# Mutating an antibody Fv against a phosphopantetheine attachment site

The target was a phosphopantetheine attachment site from Selenomonadaceae.

Target sequence: MDSYKEKVKELIHDIEEYEDFEDDTDLLQKGIMKSLCFMYVVTELEHEYGFTFPEDELDIKNFDTVEHIAKLVKSLVDSK

Starting Fv, numbered sequentially along each chain: VH: EVQLQQSGPELVKPGASVKMSCKASGYSSTSYVMHWVKQKPGQGLEWIGYINTYNGDTKYNEKFKGKATLTSDKSSSTAYMELSSLTSEDSAVYYCARLGIKNYWGQGTLVTVSA VL: DIVMTQSPATLSVTPGDRVSLSCRASQSIFFLLHWYRQKSHESPRLLIKYASRPASGIPSRFSGSGSGSDFTLSINSVEPEDVGVYYCQNYLISSWTFGSGTKLEIK

Structure prediction before any mutation:
Amino acid sequence: MDSYKEKVKELIHDIEEYEDFEDDTDLLQKGIMKSLCFMYVVTELEHEYGFTFPEDELDIKNFDTVEHIAKLVKSLVDSK
Amino acid sequence: EVQLQQSGPELVKPGASVKMSCKASGYSSTSYVMHWVKQKPGQGLEWIGYINTYNGDTKYNEKFKGKATLTSDKSSSTAYMELSSLTSEDSAVYYCARLGIKNYWGQGTLVTVSA
Amino acid sequence: DIVMTQSPATLSVTPGDRVSLSCRASQSIFFLLHWYRQKSHESPRLLIKYASRPASGIPSRFSGSGSGSDFTLSINSVEPEDVGVYYCQNYLISSWTFGSGTKLEIK
């Protein structure tokens, strides 16, 4: 779990270099998770772990916190 | 620092098989894909496939199905590639690589297939 | 399959020249295109990610442009250390293909 959170934070910071946030920060409400960041995070997670997000999971509302994103990624990696 | 260390050069005869390794260090994650890339002498890069080192999922370039087999041992952070039924066309340098936002390449394993 | 076509195959230049290397995808890959340089006897090194974003530590003389199916790597003043083979790479998860390469030589 911690390694998934670490990767997610790394990706967000690559786009939003100066933003500071915690694992449970609402990234949507703070304006951190916008269209560009969302597409970048989705792309790099798929490439890092070798899965494709199901279409019903590709809703920006599911990418509201580092913790939720990390849990989703872990679930996809674990299910194979 | 992240490092990908590949096994040493192989001199093998046609028809044999060879298995090479790629050990990752300096990285705490056990879940990631490891790519393998072929390069014949003086020629370009050819993607072979990848393996997710945690769950064992693989994806292959169609050209390498039946030629290459990717496996991993997550307890040792080591990915493996086996090449079967070797011919002179398999003589190449073979790289393991992580091809994400940060790029890491092994040093390459030279395979020479000679009668 | 997405075929990546690079041109020219070989480019011979004088230090200080401005050069452009072309990469064409057989179908749209949006901006999902990486550029690498491989020096003799070395592993490839990432230069440009996502068509136009320099990788960490890459000299400012390297830049990338394009989207969809037509992409360009530019070097605004070639240095002797830039000798090597340049590869474009399709970055779509379903088709991880490299171009055939452009060899850059110094006259």

All structures and changes in binding described here were computed, and none was checked by experiment.

## Step 1: VH tyrosine 54 to glutamine, VH arginine 98 to tyrosine, VL arginine 53 to glutamate

In the starting design, VH Tyr54 rested on target Val77, VH Arg98 formed a salt bridge with target Glu48, and VL Arg53 grazed target Ile15 and Leu36. Predicted binding was greatly reduced, and the starting design remained the incumbent. The variant could not be placed reliably, but removing two positive charges probably suited this acidic surface poorly.

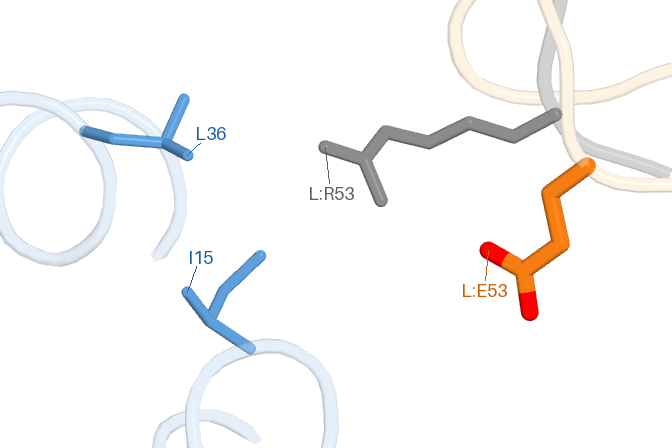
VL arginine 53 to glutamate beside target Ile15 and Leu36, with the old side chain gray, the new one orange and target residues blue. In every panel, a dashed line is a polar contact in that particular model; the text follows the consensus of the predictions, so the two can differ.

## Step 2: VL phenylalanine 31 to proline, VL tyrosine 50 to leucine

VL Phe31 lay against target Met39, while VL Tyr50 contacted target Tyr40 and hydrogen-bonded to Glu44. The pair was expected to reduce affinity. No dependable pose emerged, though leucine cannot supply that hydrogen bond and proline may have distorted its loop.

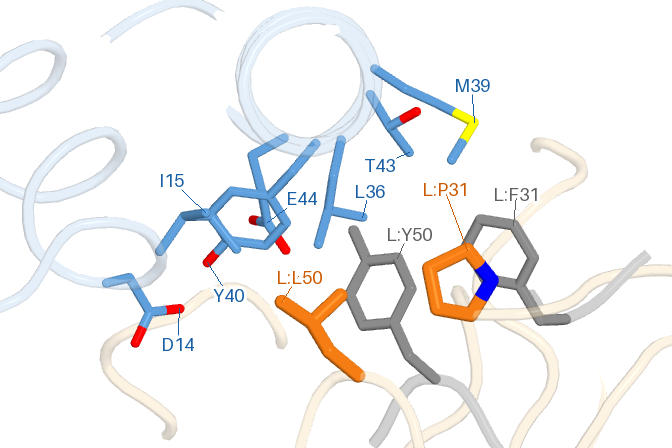
VL tyrosine 50 to leucine and phenylalanine 31 to proline, near target Met39, Tyr40 and Glu44.

## Step 3: VH asparagine 55 to aspartate, VL phenylalanine 30 to leucine, VL phenylalanine 31 to alanine

VH Asn55 hydrogen-bonded to the target's Val77 backbone and touched Lys80. VL Phe31 met target Met39, and VL Phe30 had no stable partner. Predicted binding fell sharply. The pose was uncertain, but aspartate's inability to donate a hydrogen bond may have contributed.

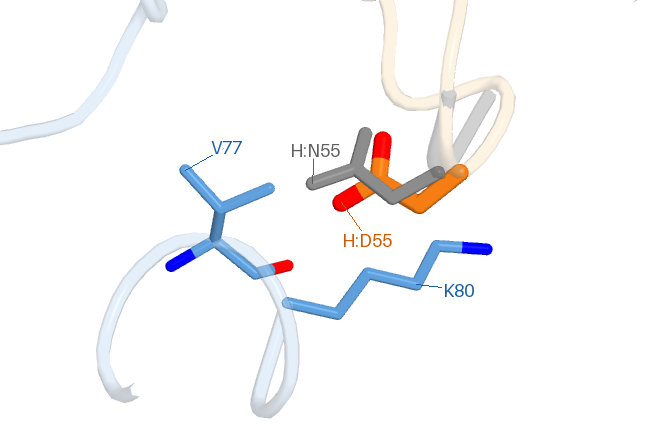
VH asparagine 55 to aspartate, superposed on the earlier pose, with target Val77 and Lys80.

## Step 4: VL leucine 92 to alanine, VL serine 94 to threonine

VL Leu92 only brushed target His47, and VL Ser94 made no lasting contact. Predicted binding was greatly improved, and this became the incumbent. Neither new residue held the target steadily, although VH Tyr32 now lay against target Lys7, Glu48 and Tyr49. The local contacts did not explain the gain.

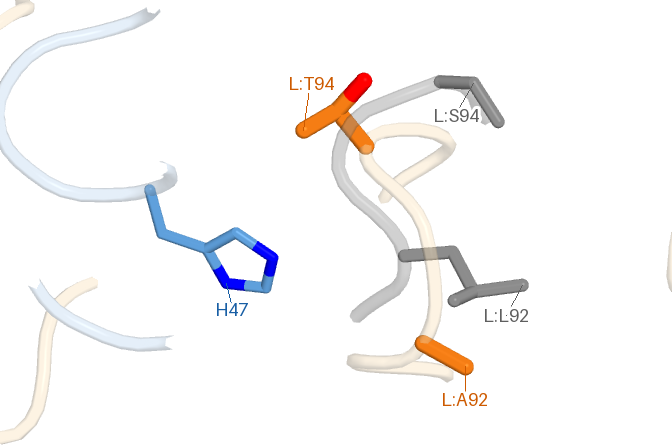
VL leucine 92 to alanine and serine 94 to threonine, near target His47.

## Step 5: VH glycine 100 to alanine, VH isoleucine 101 to arginine, VL phenylalanine 30 to glutamate

VH Gly100 skimmed target Glu44 and Glu48, VH Ile101 sat against target Leu11, Asp14, Tyr40 and Glu44, and VL Phe30 was unengaged. The mutations were expected to enhance affinity and were kept.

VH Arg101 formed salt bridges with target Glu10 and Asp14, lay along Leu11 and hydrogen-bonded to Glu44 through its backbone. VH Ala100 reached target His47, VL Glu30 found no partner, and VH Tyr32 lost its recent contacts. Arginine plausibly helped by pairing a nonpolar stem with a charged tip, though it was not tested alone.

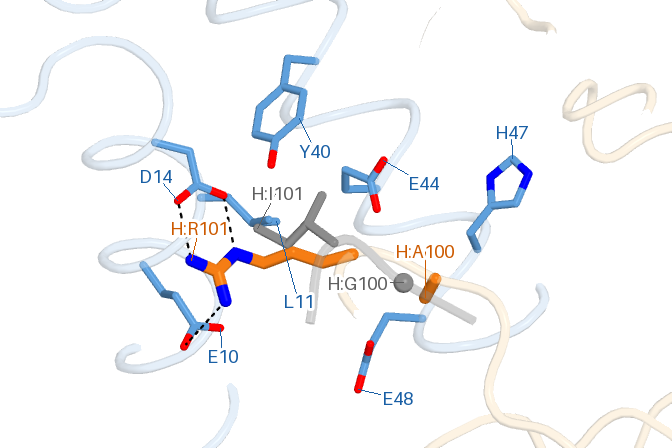
VH isoleucine 101 to arginine and glycine 100 to alanine, with target Glu10, Asp14 and His47.

## Step 6: VL isoleucine 93 to threonine, VL tryptophan 96 to isoleucine

Both original CDR-L3 residues pressed against target His47, and VL Ile93 also met target Glu46. Predicted binding was improved, so both mutations were carried forward. The replacements scarcely reached His47, but VL Thr94 gained contact with Glu46. Less bulk may have let the loop settle differently.

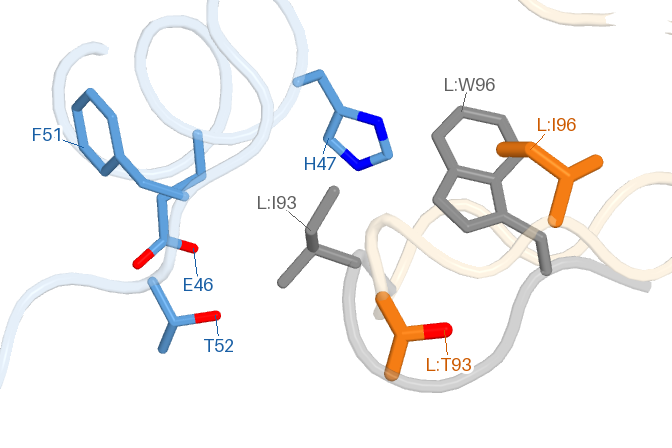
VL isoleucine 93 to threonine and tryptophan 96 to isoleucine, near target Glu46 and His47.

## Step 7: VH leucine 99 to tyrosine, VL threonine 94 to serine

VH Leu99 grazed target His47, while VL Thr94 rested on target Glu46 and His47. A large reduction in affinity was predicted. VH Tyr99 made no steady contact, VL Ser94 only brushed His47, and VH Ala100 lost its contact there. Either the missing threonine methyl or the bulky new ring could have been responsible.

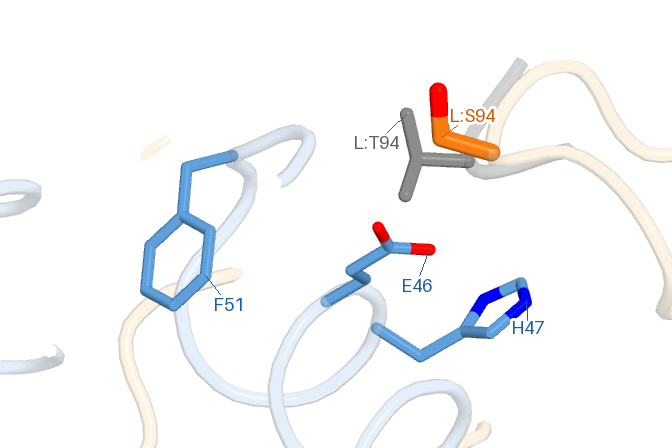
VL threonine 94 to serine, with target Glu46, His47 and Phe51.

## Step 8: VH alanine 100 to glycine, VH arginine 101 to isoleucine

VH Ala100 contacted target His47 and Glu48, and VH Arg101 bridged target Glu10 and Asp14. Reverting both greatly reduced predicted binding. VH Gly100 hardly touched the target, and VH Ile101 lay on target Tyr40 and Glu44. VH Lys102 and VL Arg53 took over the salt bridges, apparently without making up the loss.

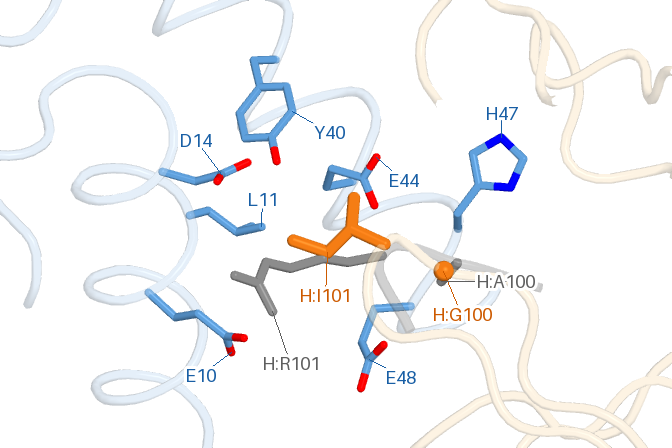
VH arginine 101 to isoleucine and alanine 100 to glycine, with target Glu10, Asp14, Tyr40 and Glu44.

## Step 9: VH alanine 100 to glycine, VH arginine 101 to isoleucine, VL threonine 93 to isoleucine

The same two reversions were joined by one at VL Thr93, which lightly touched target His47. Predicted binding was reduced. VH Gly100 and VL Ile93 made only glancing contacts, while VH Ile101 stayed against target Glu10, Leu11 and Asp14 and kept the backbone bond to Glu44. That placement may have softened the loss of charge pairing.

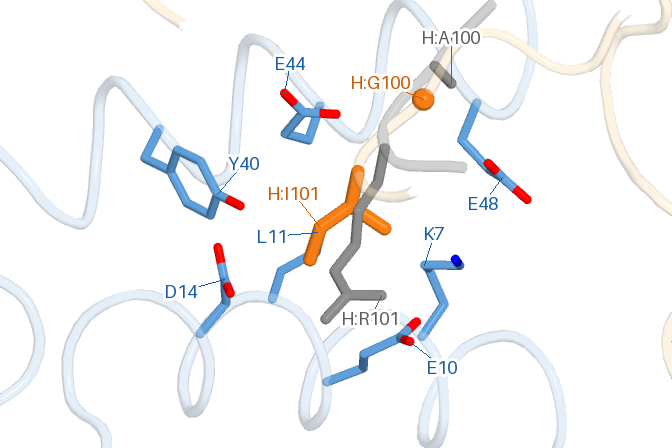
VH arginine 101 to isoleucine and alanine 100 to glycine, with target Glu10, Leu11 and Asp14.

## Step 10: VH asparagine 52 to glutamate, VH asparagine 55 to phenylalanine, VL tyrosine 50 to phenylalanine

Each original residue hydrogen-bonded to the target: VH Asn52 to the Tyr49 backbone, VH Asn55 to the Val77 backbone and VL Tyr50 to Glu44. Affinity was expected to drop steeply. Both phenylalanines stayed in contact, but those bonds disappeared, as did the backbone bond between VH Val33 and target Glu48. Packing seemed a poor substitute for these polar links.

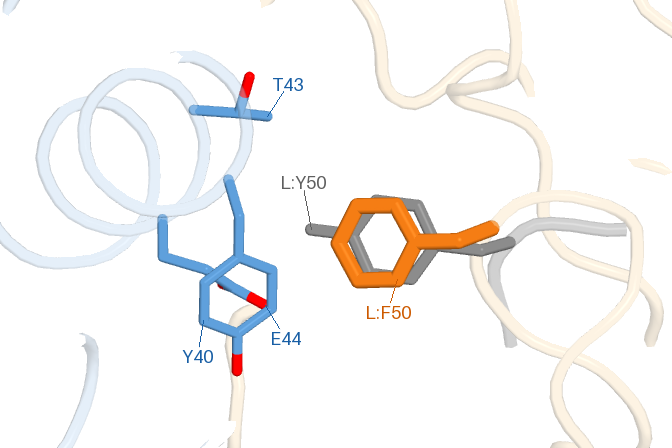
VL tyrosine 50 to phenylalanine, with target Tyr40, Thr43 and Glu44.

## Step 11: VH alanine 100 to arginine, VL tyrosine 91 to leucine

VH Ala100 sat against target His47 and Glu48. VL Tyr91 covered target Thr43, Glu44 and His47, hydrogen-bonding to the latter two. Predicted binding was greatly reduced, and no reliable pose was found. Arginine may have been too large for the space, and leucine lacks a hydroxyl to offer Glu44.

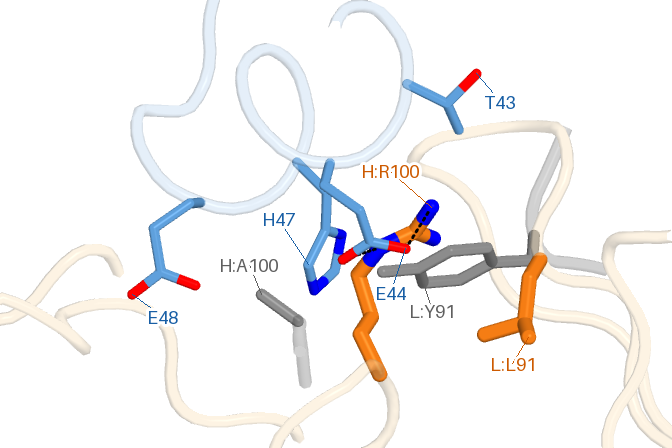
VH alanine 100 to arginine and VL tyrosine 91 to leucine, near target Glu44, His47 and Glu48.

## Step 12: VH serine 31 to aspartate, VH leucine 99 to alanine

VH Ser31 hydrogen-bonded to target Tyr4 and touched Tyr49, while VH Leu99 grazed target His47. These mutations were expected to reduce affinity. VH Ala99 remained marginal. VH Asp31 gained a salt bridge to target Lys7 but sat near target Glu48, which lost its bridge to VH Arg98. Repulsion may have outweighed the new pairing.

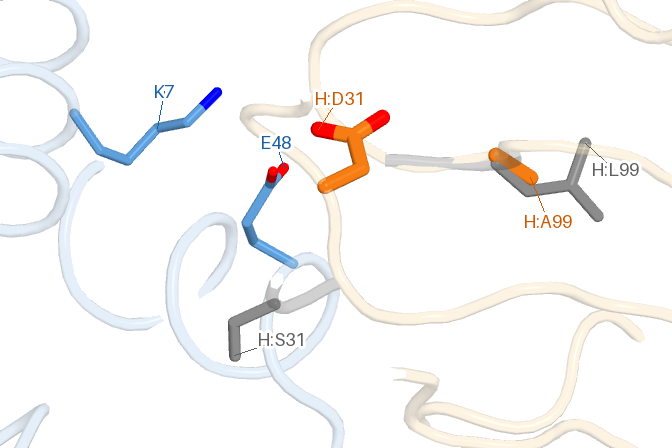
VH serine 31 to aspartate and leucine 99 to alanine, with target Lys7 and Glu48 and the old binder superposed on the new pose.

## Step 13: VH serine 29 to lysine, VH tyrosine 32 to lysine, VL isoleucine 96 to histidine

All three touched the target lightly: VH Ser29 at Ser3, VH Tyr32 at Glu48 and Tyr49, and VL Ile96 at His47. Predicted binding was reduced. VH Lys32 leaned on target Tyr49, but neither lysine formed a salt bridge. VH Ser31 and VH Val33 lost their hydrogen bonds, suggesting a displaced CDR-H1.

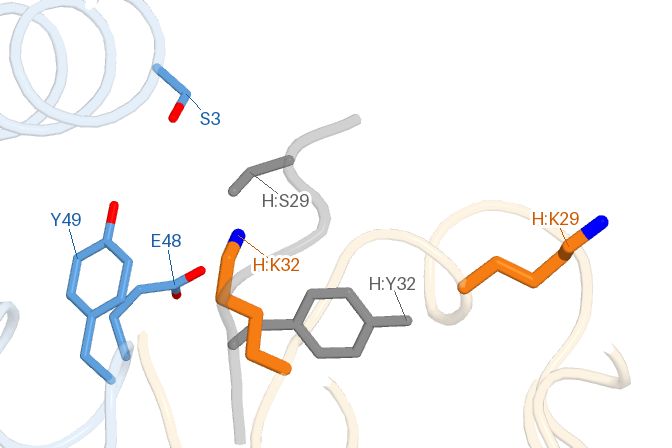
VH tyrosine 32 to lysine and serine 29 to lysine, near target Ser3, Glu48 and Tyr49.

## Step 14: VH arginine 101 to isoleucine, VL threonine 94 to glycine, VL isoleucine 96 to threonine

VH Arg101 paired with target Glu10 and Asp14, VL Thr94 contacted target Glu46 and His47, and VL Ile96 skimmed that histidine. Computed affinity was much reduced. VH Ile101 held only target Glu44, and the new VL residues made little or no contact, so both loops probably contributed.

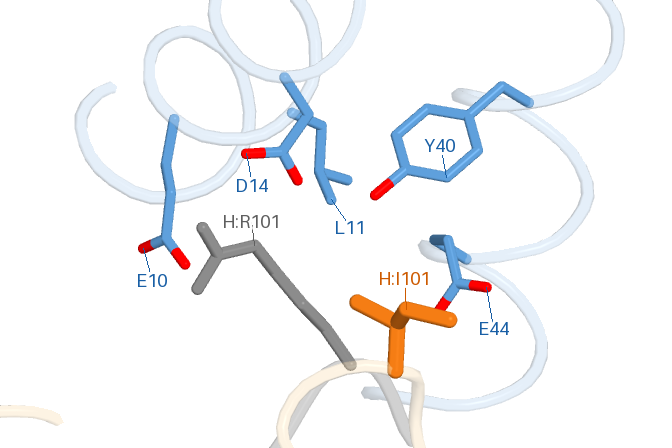
VH arginine 101 to isoleucine, with target Glu10, Asp14 and Glu44.

## Step 15: VH serine 29 to phenylalanine, VH arginine 101 to isoleucine

VH Ser29 just reached target Ser3, and VH Arg101 spanned target Glu10, Leu11 and Asp14. The pair was expected to reduce affinity greatly. VH Phe29 found no steady partner, VH Ile101 retained only target Glu44, and VH Arg98 lost its bridge to target Glu48. Lost charge pairing was again a likely cause.

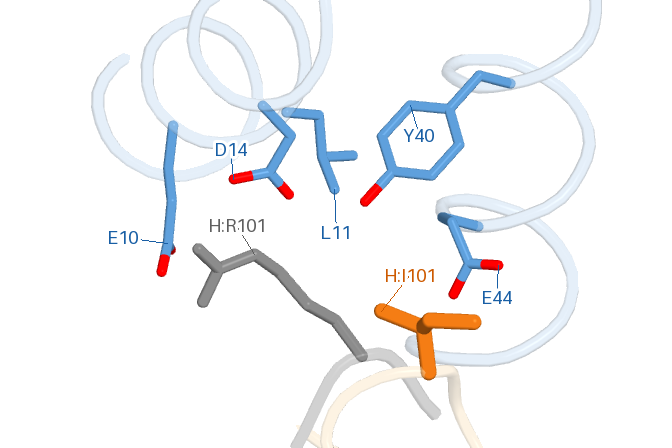
VH arginine 101 to isoleucine, beside target Glu10, Leu11 and Asp14.

## Step 16: VH tyrosine 32 to arginine, VH arginine 101 to methionine

VH Tyr32 brushed target Glu48 and Tyr49, while VH Arg101 engaged target Glu10 and Asp14. Predicted binding was strongly reduced. VH Arg32 replaced VH Ser31 in hydrogen-bonding to target Tyr4, and CDR-H2 loosened at target Val77. VH Met101 reached target Glu10 and Leu11 without salt bridges, suggesting that length could not replace charge.

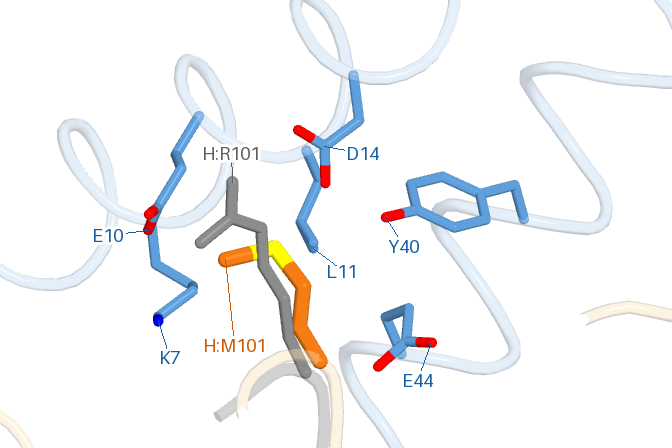
VH arginine 101 to methionine, with target Glu10, Leu11 and Asp14.

## Step 17: VH arginine 101 to isoleucine, VL threonine 93 to isoleucine

VH Arg101 bridged target Glu10 and Asp14, and VL Thr93 grazed target His47. Reverting them greatly reduced predicted binding. VL Ile93 remained peripheral, and VH Ile101 held only target Glu44. VH Lys102 picked up target Glu10, apparently too little compensation for the arginine.

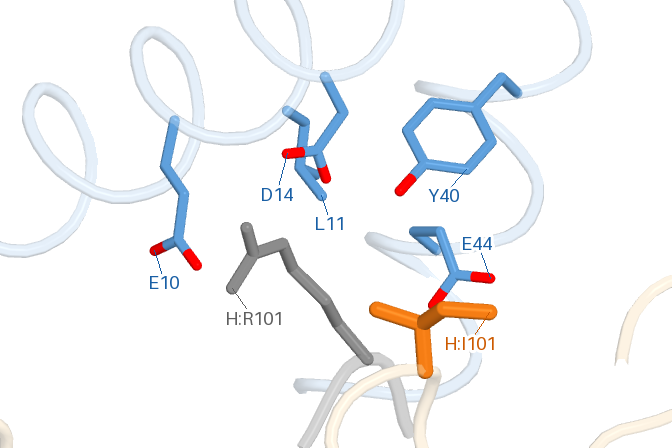
VH arginine 101 to isoleucine, near target Glu10, Asp14 and Glu44.

## What the predictions favored

The incumbent from step 6 was the best design, with a confidently modelled interface and predicted binding greatly improved over the start. It carried VH Ala100 and Arg101, and VL Glu30, Ala92, Thr93, Thr94 and Ile96.

Final sequence: VH: EVQLQQSGPELVKPGASVKMSCKASGYSSTSYVMHWVKQKPGQGLEWIGYINTYNGDTKYNEKFKGKATLTSDKSSSTAYMELSSLTSEDSAVYYCARLARKNYWGQGTLVTVSA VL: DIVMTQSPATLSVTPGDRVSLSCRASQSIEFLLHWYRQKSHESPRLLIKYASRPASGIPSRFSGSGSGSDFTLSINSVEPEDVGVYYCQNYATTSITFGSGTKLEIK

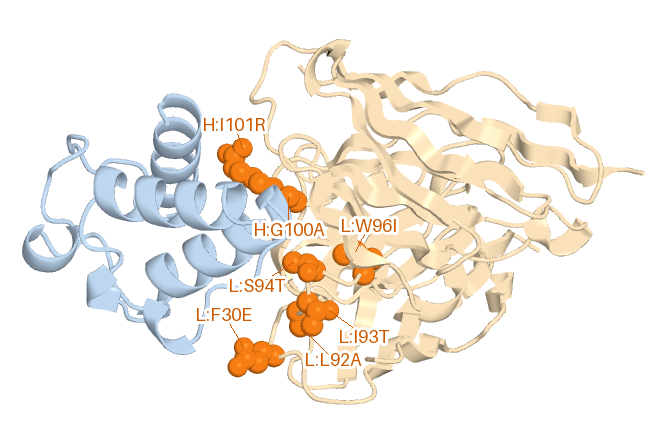
The final complex, with the target pale blue, the binder pale orange and side chains that differ from the start as orange spheres.

The predictions favored well-placed positive charge: VH Arg101 against target Glu10 and Asp14, and VH Arg98 against target Glu48. Every variant that gave up either arginine fared worse, although other mutations always came with the change.

Around target Glu46 and His47, they favored modest side chains, with alanine at VH 100, threonine at VL 94 and less bulk at VL 92, 93 and 96. They also favored keeping the hydrogen-bonding residues: VL Tyr50 and Tyr91 for target Glu44, VH Asn52 and Asn55 for the target backbone, VH Ser31 for target Tyr4, and the VH Val33 backbone for target Glu48.

On the evidence of these combined mutations, the things to avoid were an uncharged residue at VH 101, large additions at VH 99 or 100, an acid beside target Glu48, extra positive charge in CDR-H1, and nonpolar replacements for the hydrogen-bonding side chains.